The target is a bacterial acylphosphatase: MTRALVFVRGRVQGVGFRWWTRARALELGLVGHARNMADGRVEVLAQGSPEAVQALVDLLREDPSTRSRPGRVDSVVVQHHAPREGLDGFLER

The starting design is an 88-residue minibinder: SYLDLNSEILKEKLGGAVDDDGEILLYDEDDDRSYIFDGKNLFDEDGNRVPFSESDVVKLFREVLENNYGLYDLSDEEIYEILMALLQ

In silico complex, binder last:
Amino acid sequence: MTRALVFVRGRVQGVGFRWWTRARALELGLVGHARNMADGRVEVLAQGSPEAVQALVDLLREDPSTRSRPGRVDSVVVQHHAPREGLDGFLER
Amino acid sequence: SYLDLNSEILKEKLGGAVDDDGEILLYDEDDDRSYIFDGKNLFDEDGNRVPFSESDVVKLFREVLENNYGLYDLSDEEIYEILMALLQ
Repeated sequence: MTRALVFVRGRVQGVGFRWWTRARALELGLVGHARNMADGRVEVLAQGSPEAVQALVDLLREDPSTRSRPGRVDSVVVQHHAPREGLDGFLER
Repeated sequence: SYLDLNSEILKEKLGGAVDDDGEILLYDEDDDRSYIFDGKNLFDEDGNRVPFSESDVVKLFREVLENNYGLYDLSDEEIYEILMALLQ
């Protein structure tokens, strides 16, 4: 079990990016959220198996996207954090 | 202090903790929210400046150091010195 906070810069708000991210996370069995930040970044919190979390990070980083990722990703920053109990689902926030 | 004399080495090893804007991203697991610290001000995810103490930011940065850099057993003072050195 691992937990990652992923901060994505680019043209990622208002283009369907959070919806797309949730769809990919659900396919991978991840819990967490994708949240807009006031500075234009999207915060992606993902918890699950190390392999599933890394797969999501890889989808967010790849350029060009192989999965029709909307918008444009300019940079991705990943921070690891301790896993947390009681999370359910993956939300757009 | 020893940490001040080694600030360039700290930036080489820990510079990944500083984002492209020269700020540090912090996460508070108790409220499930991220914050941005620029060395003087703390901002929430909505861009609001929020009140904080040194102990608040030290607590959150300790987690970053432990979980991403394997730095354990640091004092609050050492953590705050690292934080301020990275943000200079």

The site lies mostly on the target's β-strands, where hydrophobic L5, F7, M37, L45 and V77 are accompanied by basic R3, R9, R35, R41 and R93, with R84 in a loop. Nothing here has been made or assayed: structures and binding outcomes alike are computed.

Each candidate modifies the template, meaning the best design so far. Below, residues belong to the binder unless marked as the target's.

Problem. How does the starting design respond to D32→H/S34→P/I36→N/E45→K?

Solution. Predicted affinity is much lower, and no reliable pose emerges. In the template, D32 pairs with target R3 and R93, E45 pairs with target R35, and S34 and I36 rest against target F7 and M37. Lost charge pairing and a proline in the second strand are plausible causes, but cannot be separated.

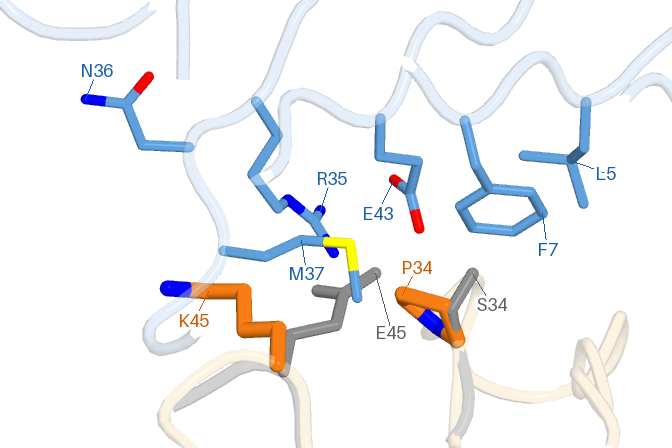
E45→K/S34→P laid onto the template's pose near target F7, R35 and E43, with old side chains gray, new ones orange and target residues blue. These views use one predicted model apiece and draw its polar contacts as dashes; the text follows the consensus of the predictions, so the two can differ.

Problem. What follows from D19→S/D21→W/Y27→M/I36→W?

Solution. The candidate has far lower predicted affinity and cannot be placed with confidence. It gives up the loop aspartates that pair with target R41 and R9, and the tyrosine lying against target L5, L45 and H81. Any of these losses, or tryptophan's bulk at 36, could matter.

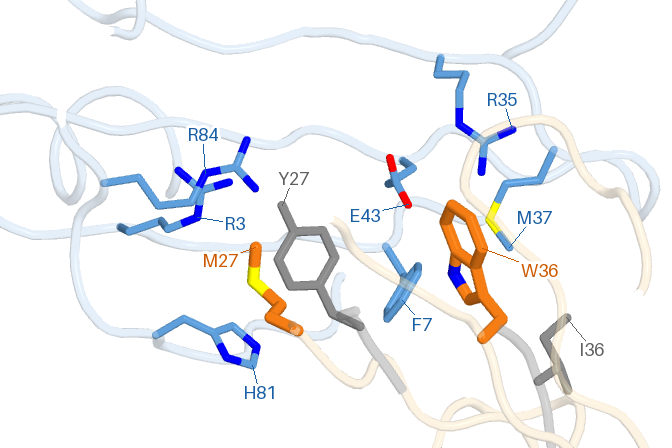
Y27→M/I36→W with target R3, F7, M37 and H81.

Problem. What does D21→Y/V64→T do?

Solution. Computed affinity is again much lower, with the binding geometry uncertain. Tyrosine cannot reproduce the salt bridge from D21 to target R9. V64 only grazes target Q79 and H81, though a polar threonine might unsettle its helix.

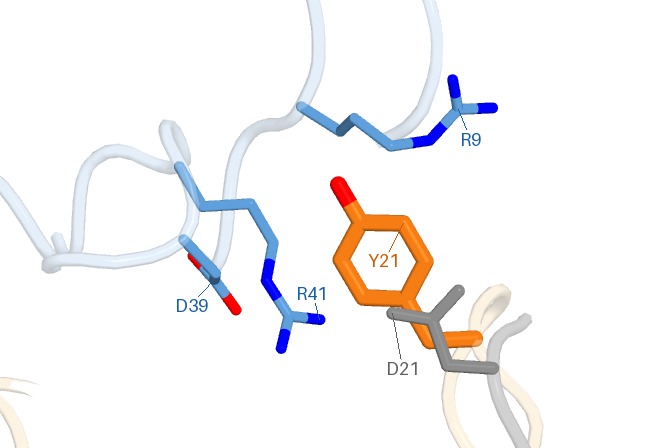
D21→Y with target R9, D39 and R41.

Problem. How does S34→T/N68→L fare?

Solution. It sends predicted affinity far lower and leaves no dependable pose. The template's S34 hydrogen-bonds to target E43, and N68, in the second helix, to the backbone of target H80. Leucine's side chain cannot make such a bond, and threonine's extra methyl may crowd target F7.

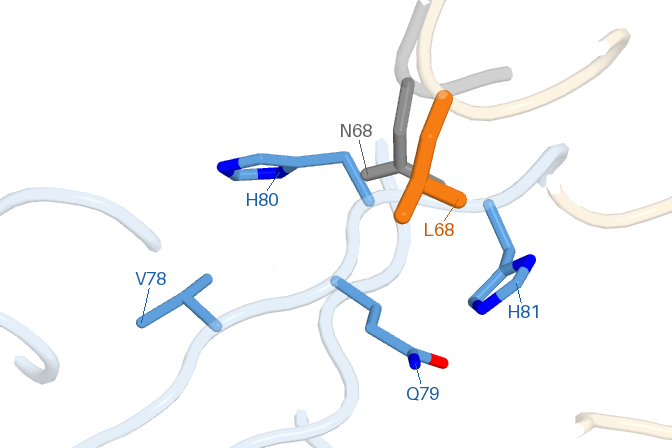
N68→L with target Q79, H80 and H81.

Problem. What is the effect of E29→K/D32→E/V64→T/N68→H?

Solution. Modelled affinity is much lower, with no trustworthy pose to interpret. Lysine brings positive charge to a loop near target R84, and histidine may not fit where N68 meets target H80, but neither can be singled out.

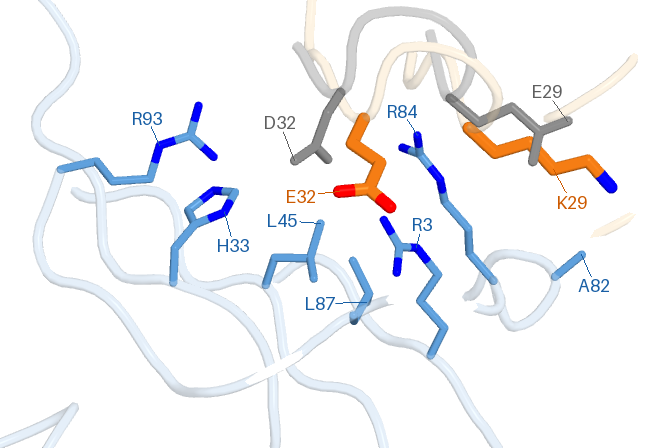
D32→E/E29→K laid onto the template's pose near target R3, R84 and R93.

Problem. What about D32→E alone?

Solution. Predicted affinity is higher, and this candidate becomes the template. The longer acid on the second strand keeps its salt bridge to target R93, while E29 takes over target R3 and also engages target R84. Y27 loses contact with target R3, L45 and H81, a cost apparently outweighed by the wider charge pairing. A useful replacement was thus hidden in the previous candidate.

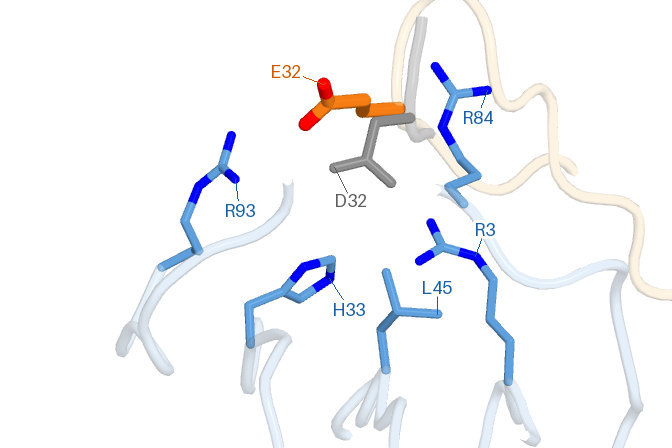
D32→E with target R3, R84 and R93.

Problem. How does D20→T/E45→V compare with the template?

Solution. Its predicted affinity is lower. V45 keeps the backbone hydrogen bond to target A38 and leans on target M37, but forfeits the salt bridge to target R35. T20 loses a faint contact with target S75. Either loop replacement could be responsible.

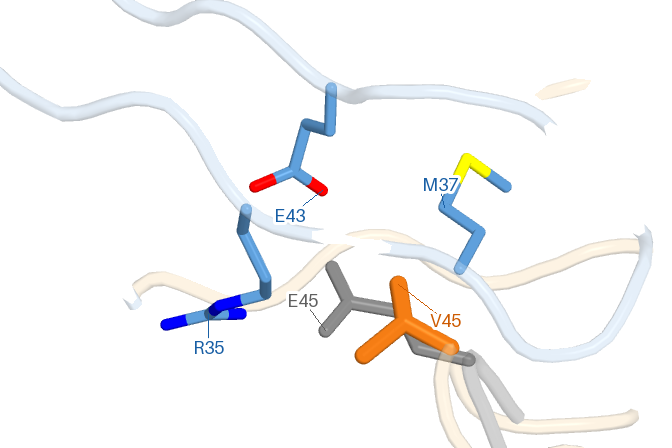
E45→V with target R35, M37 and E43.

Problem. What happens with G16→S/E45→A?

Solution. Affinity is predicted to be higher, and both replacements carry forward. A45 retains the backbone bond to target A38, shedding both the attraction to target R35 and the repulsion from target E43. S16 has no steady contact, while Y27 regains target L45 and the E32 backbone bonds to target R35. Valine also removed the repulsion, so alanine's smaller size or the accompanying replacements may explain the difference.

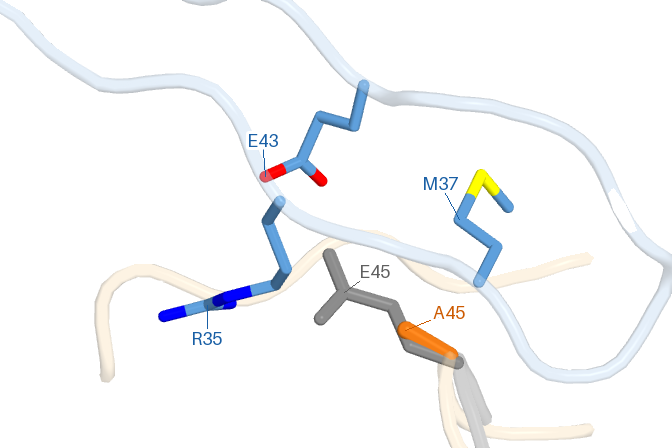
E45→A with target R35, M37 and E43.

Problem. Where does I9→T/G15→P/D20→E/L87→A lead?

Solution. It leads to higher predicted affinity, and all four enter the template. Whereas D20 only brushed the target, E20 forms a salt bridge with target R9 and a hydrogen bond with target S75. Beside the new proline, S16 now hydrogen-bonds to target V78 and Q79, and L25 meets target V77. Glutamate's reach and a stiffer loop may both help; helical T9 and A87 make no lasting target contact.

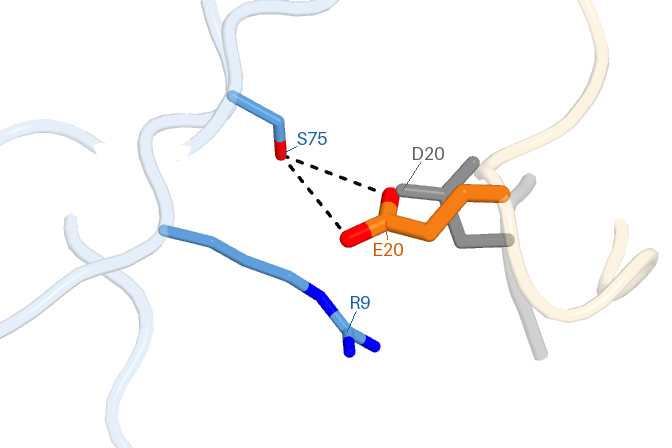
D20→E with target R9 and S75.

Problem. What comes of D4→H/I79→V?

Solution. Predicted affinity is essentially unchanged, so the template stays. Neither position, one near the N-terminus and one in the third helix, holds a target contact before or after.

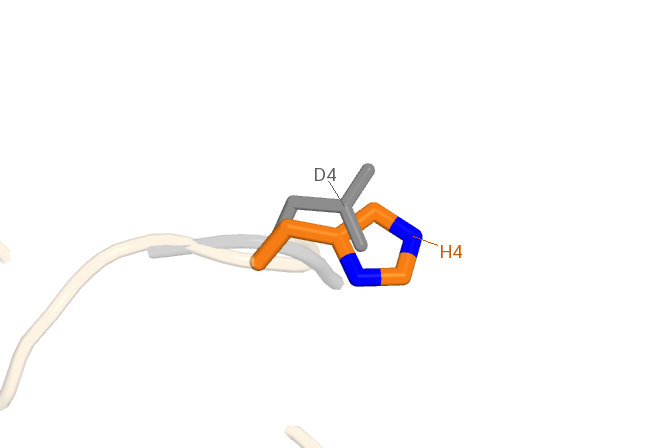
D4→H, with no target residue close enough to draw.

Problem. How does E20→D/E29→D/R33→Q/I36→V turn out?

Solution. Computed affinity is about level, and the candidate is not adopted. The shorter acids still pair with target R9, R3 and R84. Q33 removes a positive charge near target R35, perhaps offsetting the lost hydrogen bond to target S75 and the looser fit of V36 against target M37.

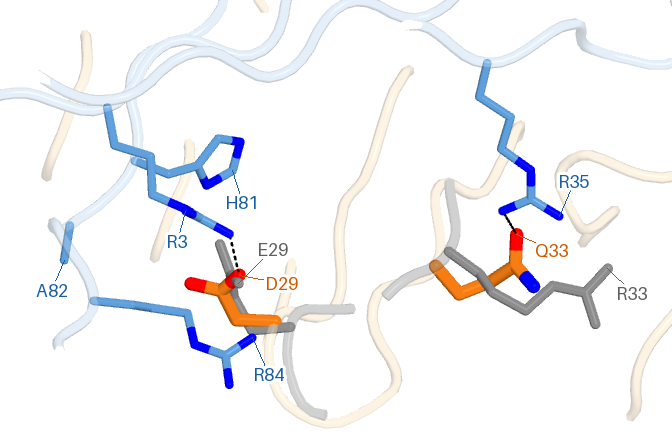
E29→D/R33→Q with target R3, R35 and R84.

Problem. What does V18→D do?

Solution. It makes predicted affinity much lower. Either loop residue merely skims target V77, so direct contacts explain little. Elsewhere, D21 loses its salt bridge to target R9 and Y27 leaves target L45. Another acid just before D19, E20 and D21 may distort the loop.

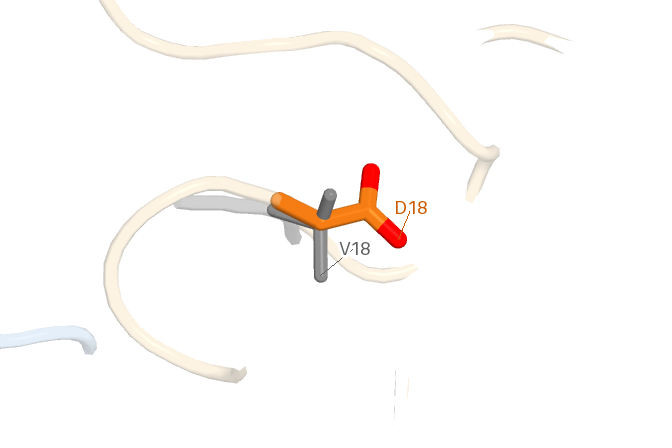
V18→D, with no target residue near enough to show.

Problem. And Y72→K?

Solution. Predicted affinity hardly moves, and the template is retained. This loop position has no steady target partner in either form, and the loss of Y27's packing against target L45 appears to cost little.

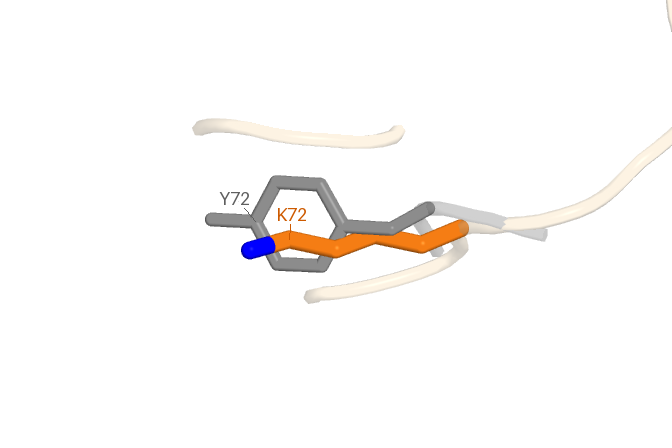
Y72→K, with no target residue within drawing range.

Problem. What results from D19→W/D21→Y/Y27→W/D46→W?

Solution. Modelled affinity is lower. W19 spreads over target F7, R9, R41 and V77, W27 adds target H81, and W46 scarcely reaches target A38. However, the salt bridges from 19 and 21 disappear, suggesting that aromatic packing does not make up for charge pairing with target R9 and R41.

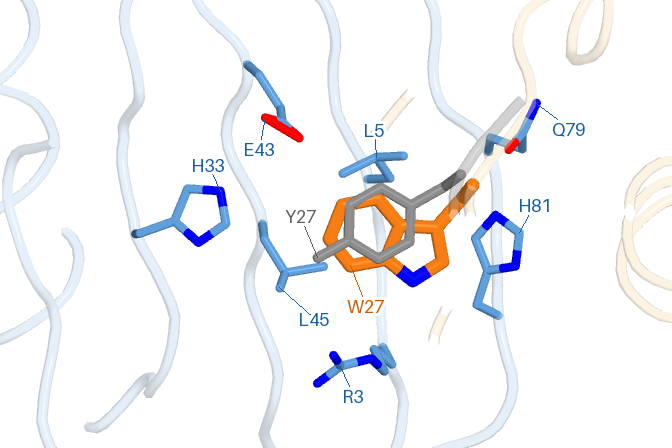
Y27→W with target L5, L45 and H81.

Problem. How does L25→F/K40→E perform?

Solution. The candidate comes out lower in predicted affinity. On the first strand, F25 keeps leucine's contacts and adds target R41, while E40 has no steady target partner. E23 gains salt bridges to target R9 and R41 but nears acidic target D39, and E20 loses its bond to target S75. The larger ring may be displacing the acidic loop.

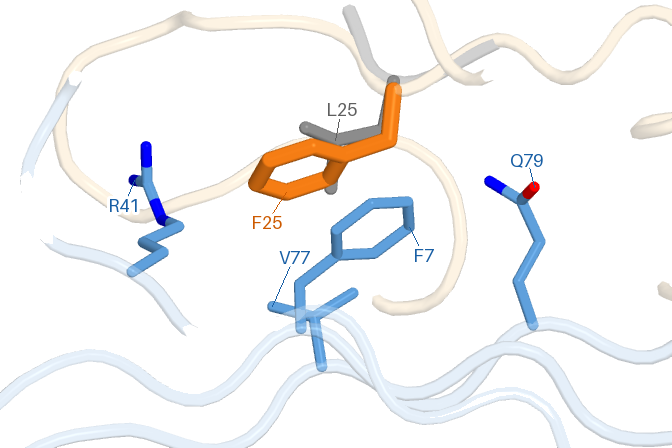
L25→F with target F7, R41, V77 and Q79.

Problem. What is the outcome of S16→A/E29→R?

Solution. Affinity is predicted to be about the same, leaving the template in place. Backbone bonds to target Q79 and R84 survive, but the serine's bond to target V78 goes, as do salt bridges to target R3, R84 and R93. New pairing of E23 with target R9 and R41 may compensate, though the contacts do not fully explain this tolerance.

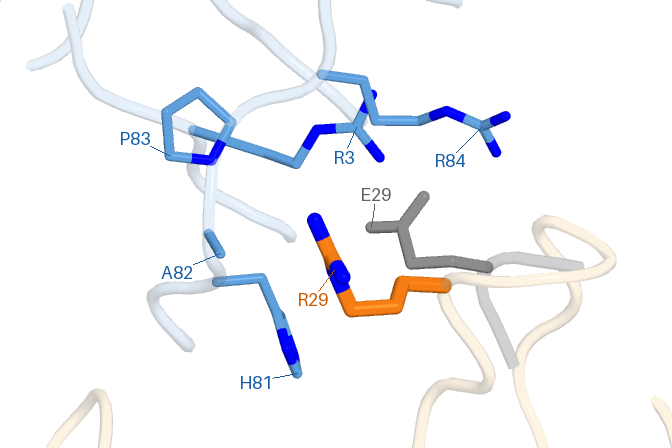
E29→R with target R3 and R84.

Problem. How does the template take P15→L/L25→T/E29→W/R33→K?

Solution. Predicted affinity ends up far lower. T25 hydrogen-bonds to target R41 but no longer covers target V77, and W29 trades salt bridges for contact with target A82 and R84. L15 stays marginal and K33 has no steady partner. S16 loses its bond to target V78 and D19 its bridge to target R41, possibly because the loop shifts without P15 or L25.

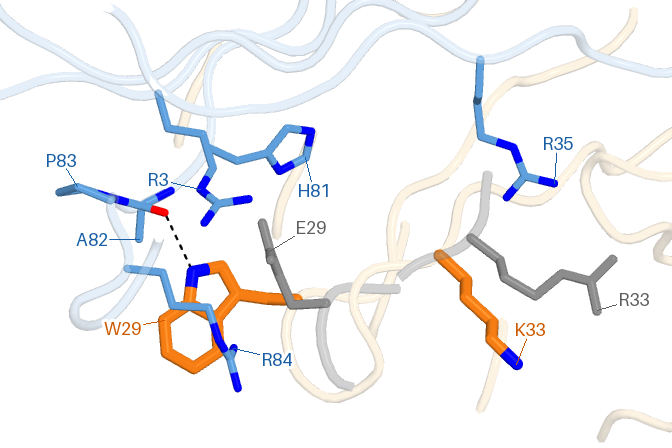
E29→W/R33→K with target R3, R35, A82 and R84.

Problem. What does S16→G/E20→D/E29→K/E32→D produce?

Solution. The result is lower computed affinity. G16 loses the bond to target V78, D20 the bridge to target R9, and K29 the bridges to target R3 and R84, while D32 switches from target R93 to target R3. Similar replacements at 16, 20 and 29 were tolerated earlier, so the shorter acid at 32 or the accumulated losses may be decisive.

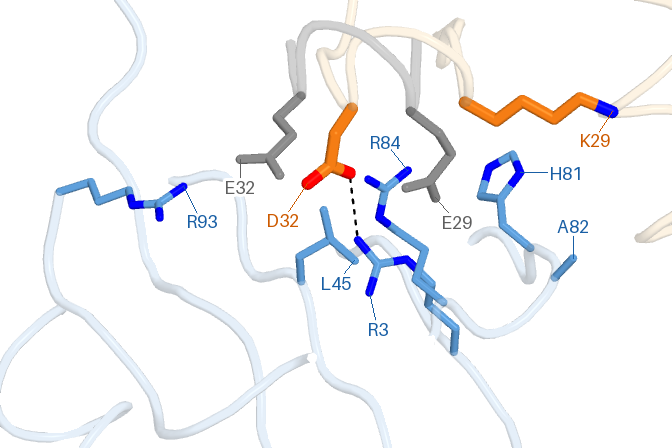
E32→D/E29→K with target R3, R84 and R93.

Problem. How does V64→I fare?

Solution. Predicted affinity is practically the same, and valine stays. Both side chains rest against target Q79 from the second helix, so the extra methyl seems to add little.

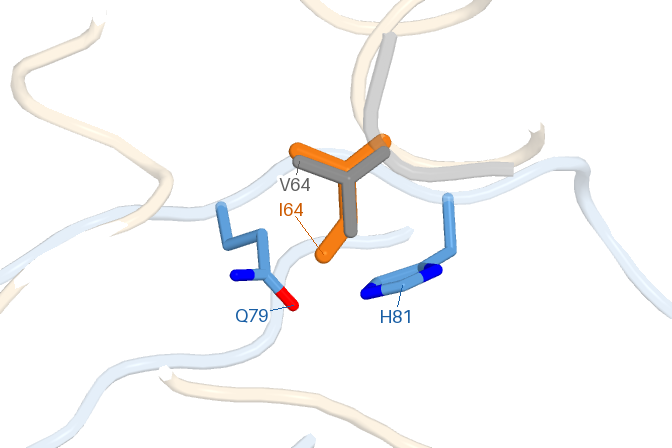
V64→I with target Q79 and H81.

The best design carries I9→T/G15→P/G16→S/D20→E/D32→E/E45→A/L87→A and has much higher predicted affinity than the start, with a confidently modelled interface.

Its sequence is: SYLDLNSETLKEKLPSAVDEDGEILLYDEDDERSYIFDGKNLFDADGNRVPFSESDVVKLFREVLENNYGLYDLSDEEIYEILMALAQ

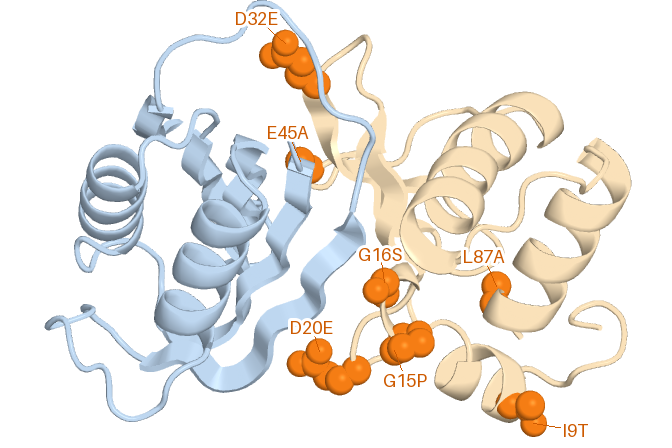
The final complex, with the target pale blue, the binder pale orange and side chains that differ from the start as orange spheres.

The predictions favor acids facing the target's arginines: D19, E20 and D21 at target R9 and R41, and E32 at target R93, the only gain traced to a single replacement. E29 pairs with target R3 and R84 but seems more negotiable. The hydrophobic surface suits L25 on target F7 and V77, Y27 on target L5 and L45, and I36 on target M37. Small residues at 16 and 45 make backbone hydrogen bonds, while polar S34 and N68 bond to target E43 and H80.

The clearest thing to avoid is aspartate at 18. On the weaker evidence of combined replacements, the predictions also disfavor aromatics at 19 or 21, phenylalanine or threonine at 25, and giving up S34 or N68.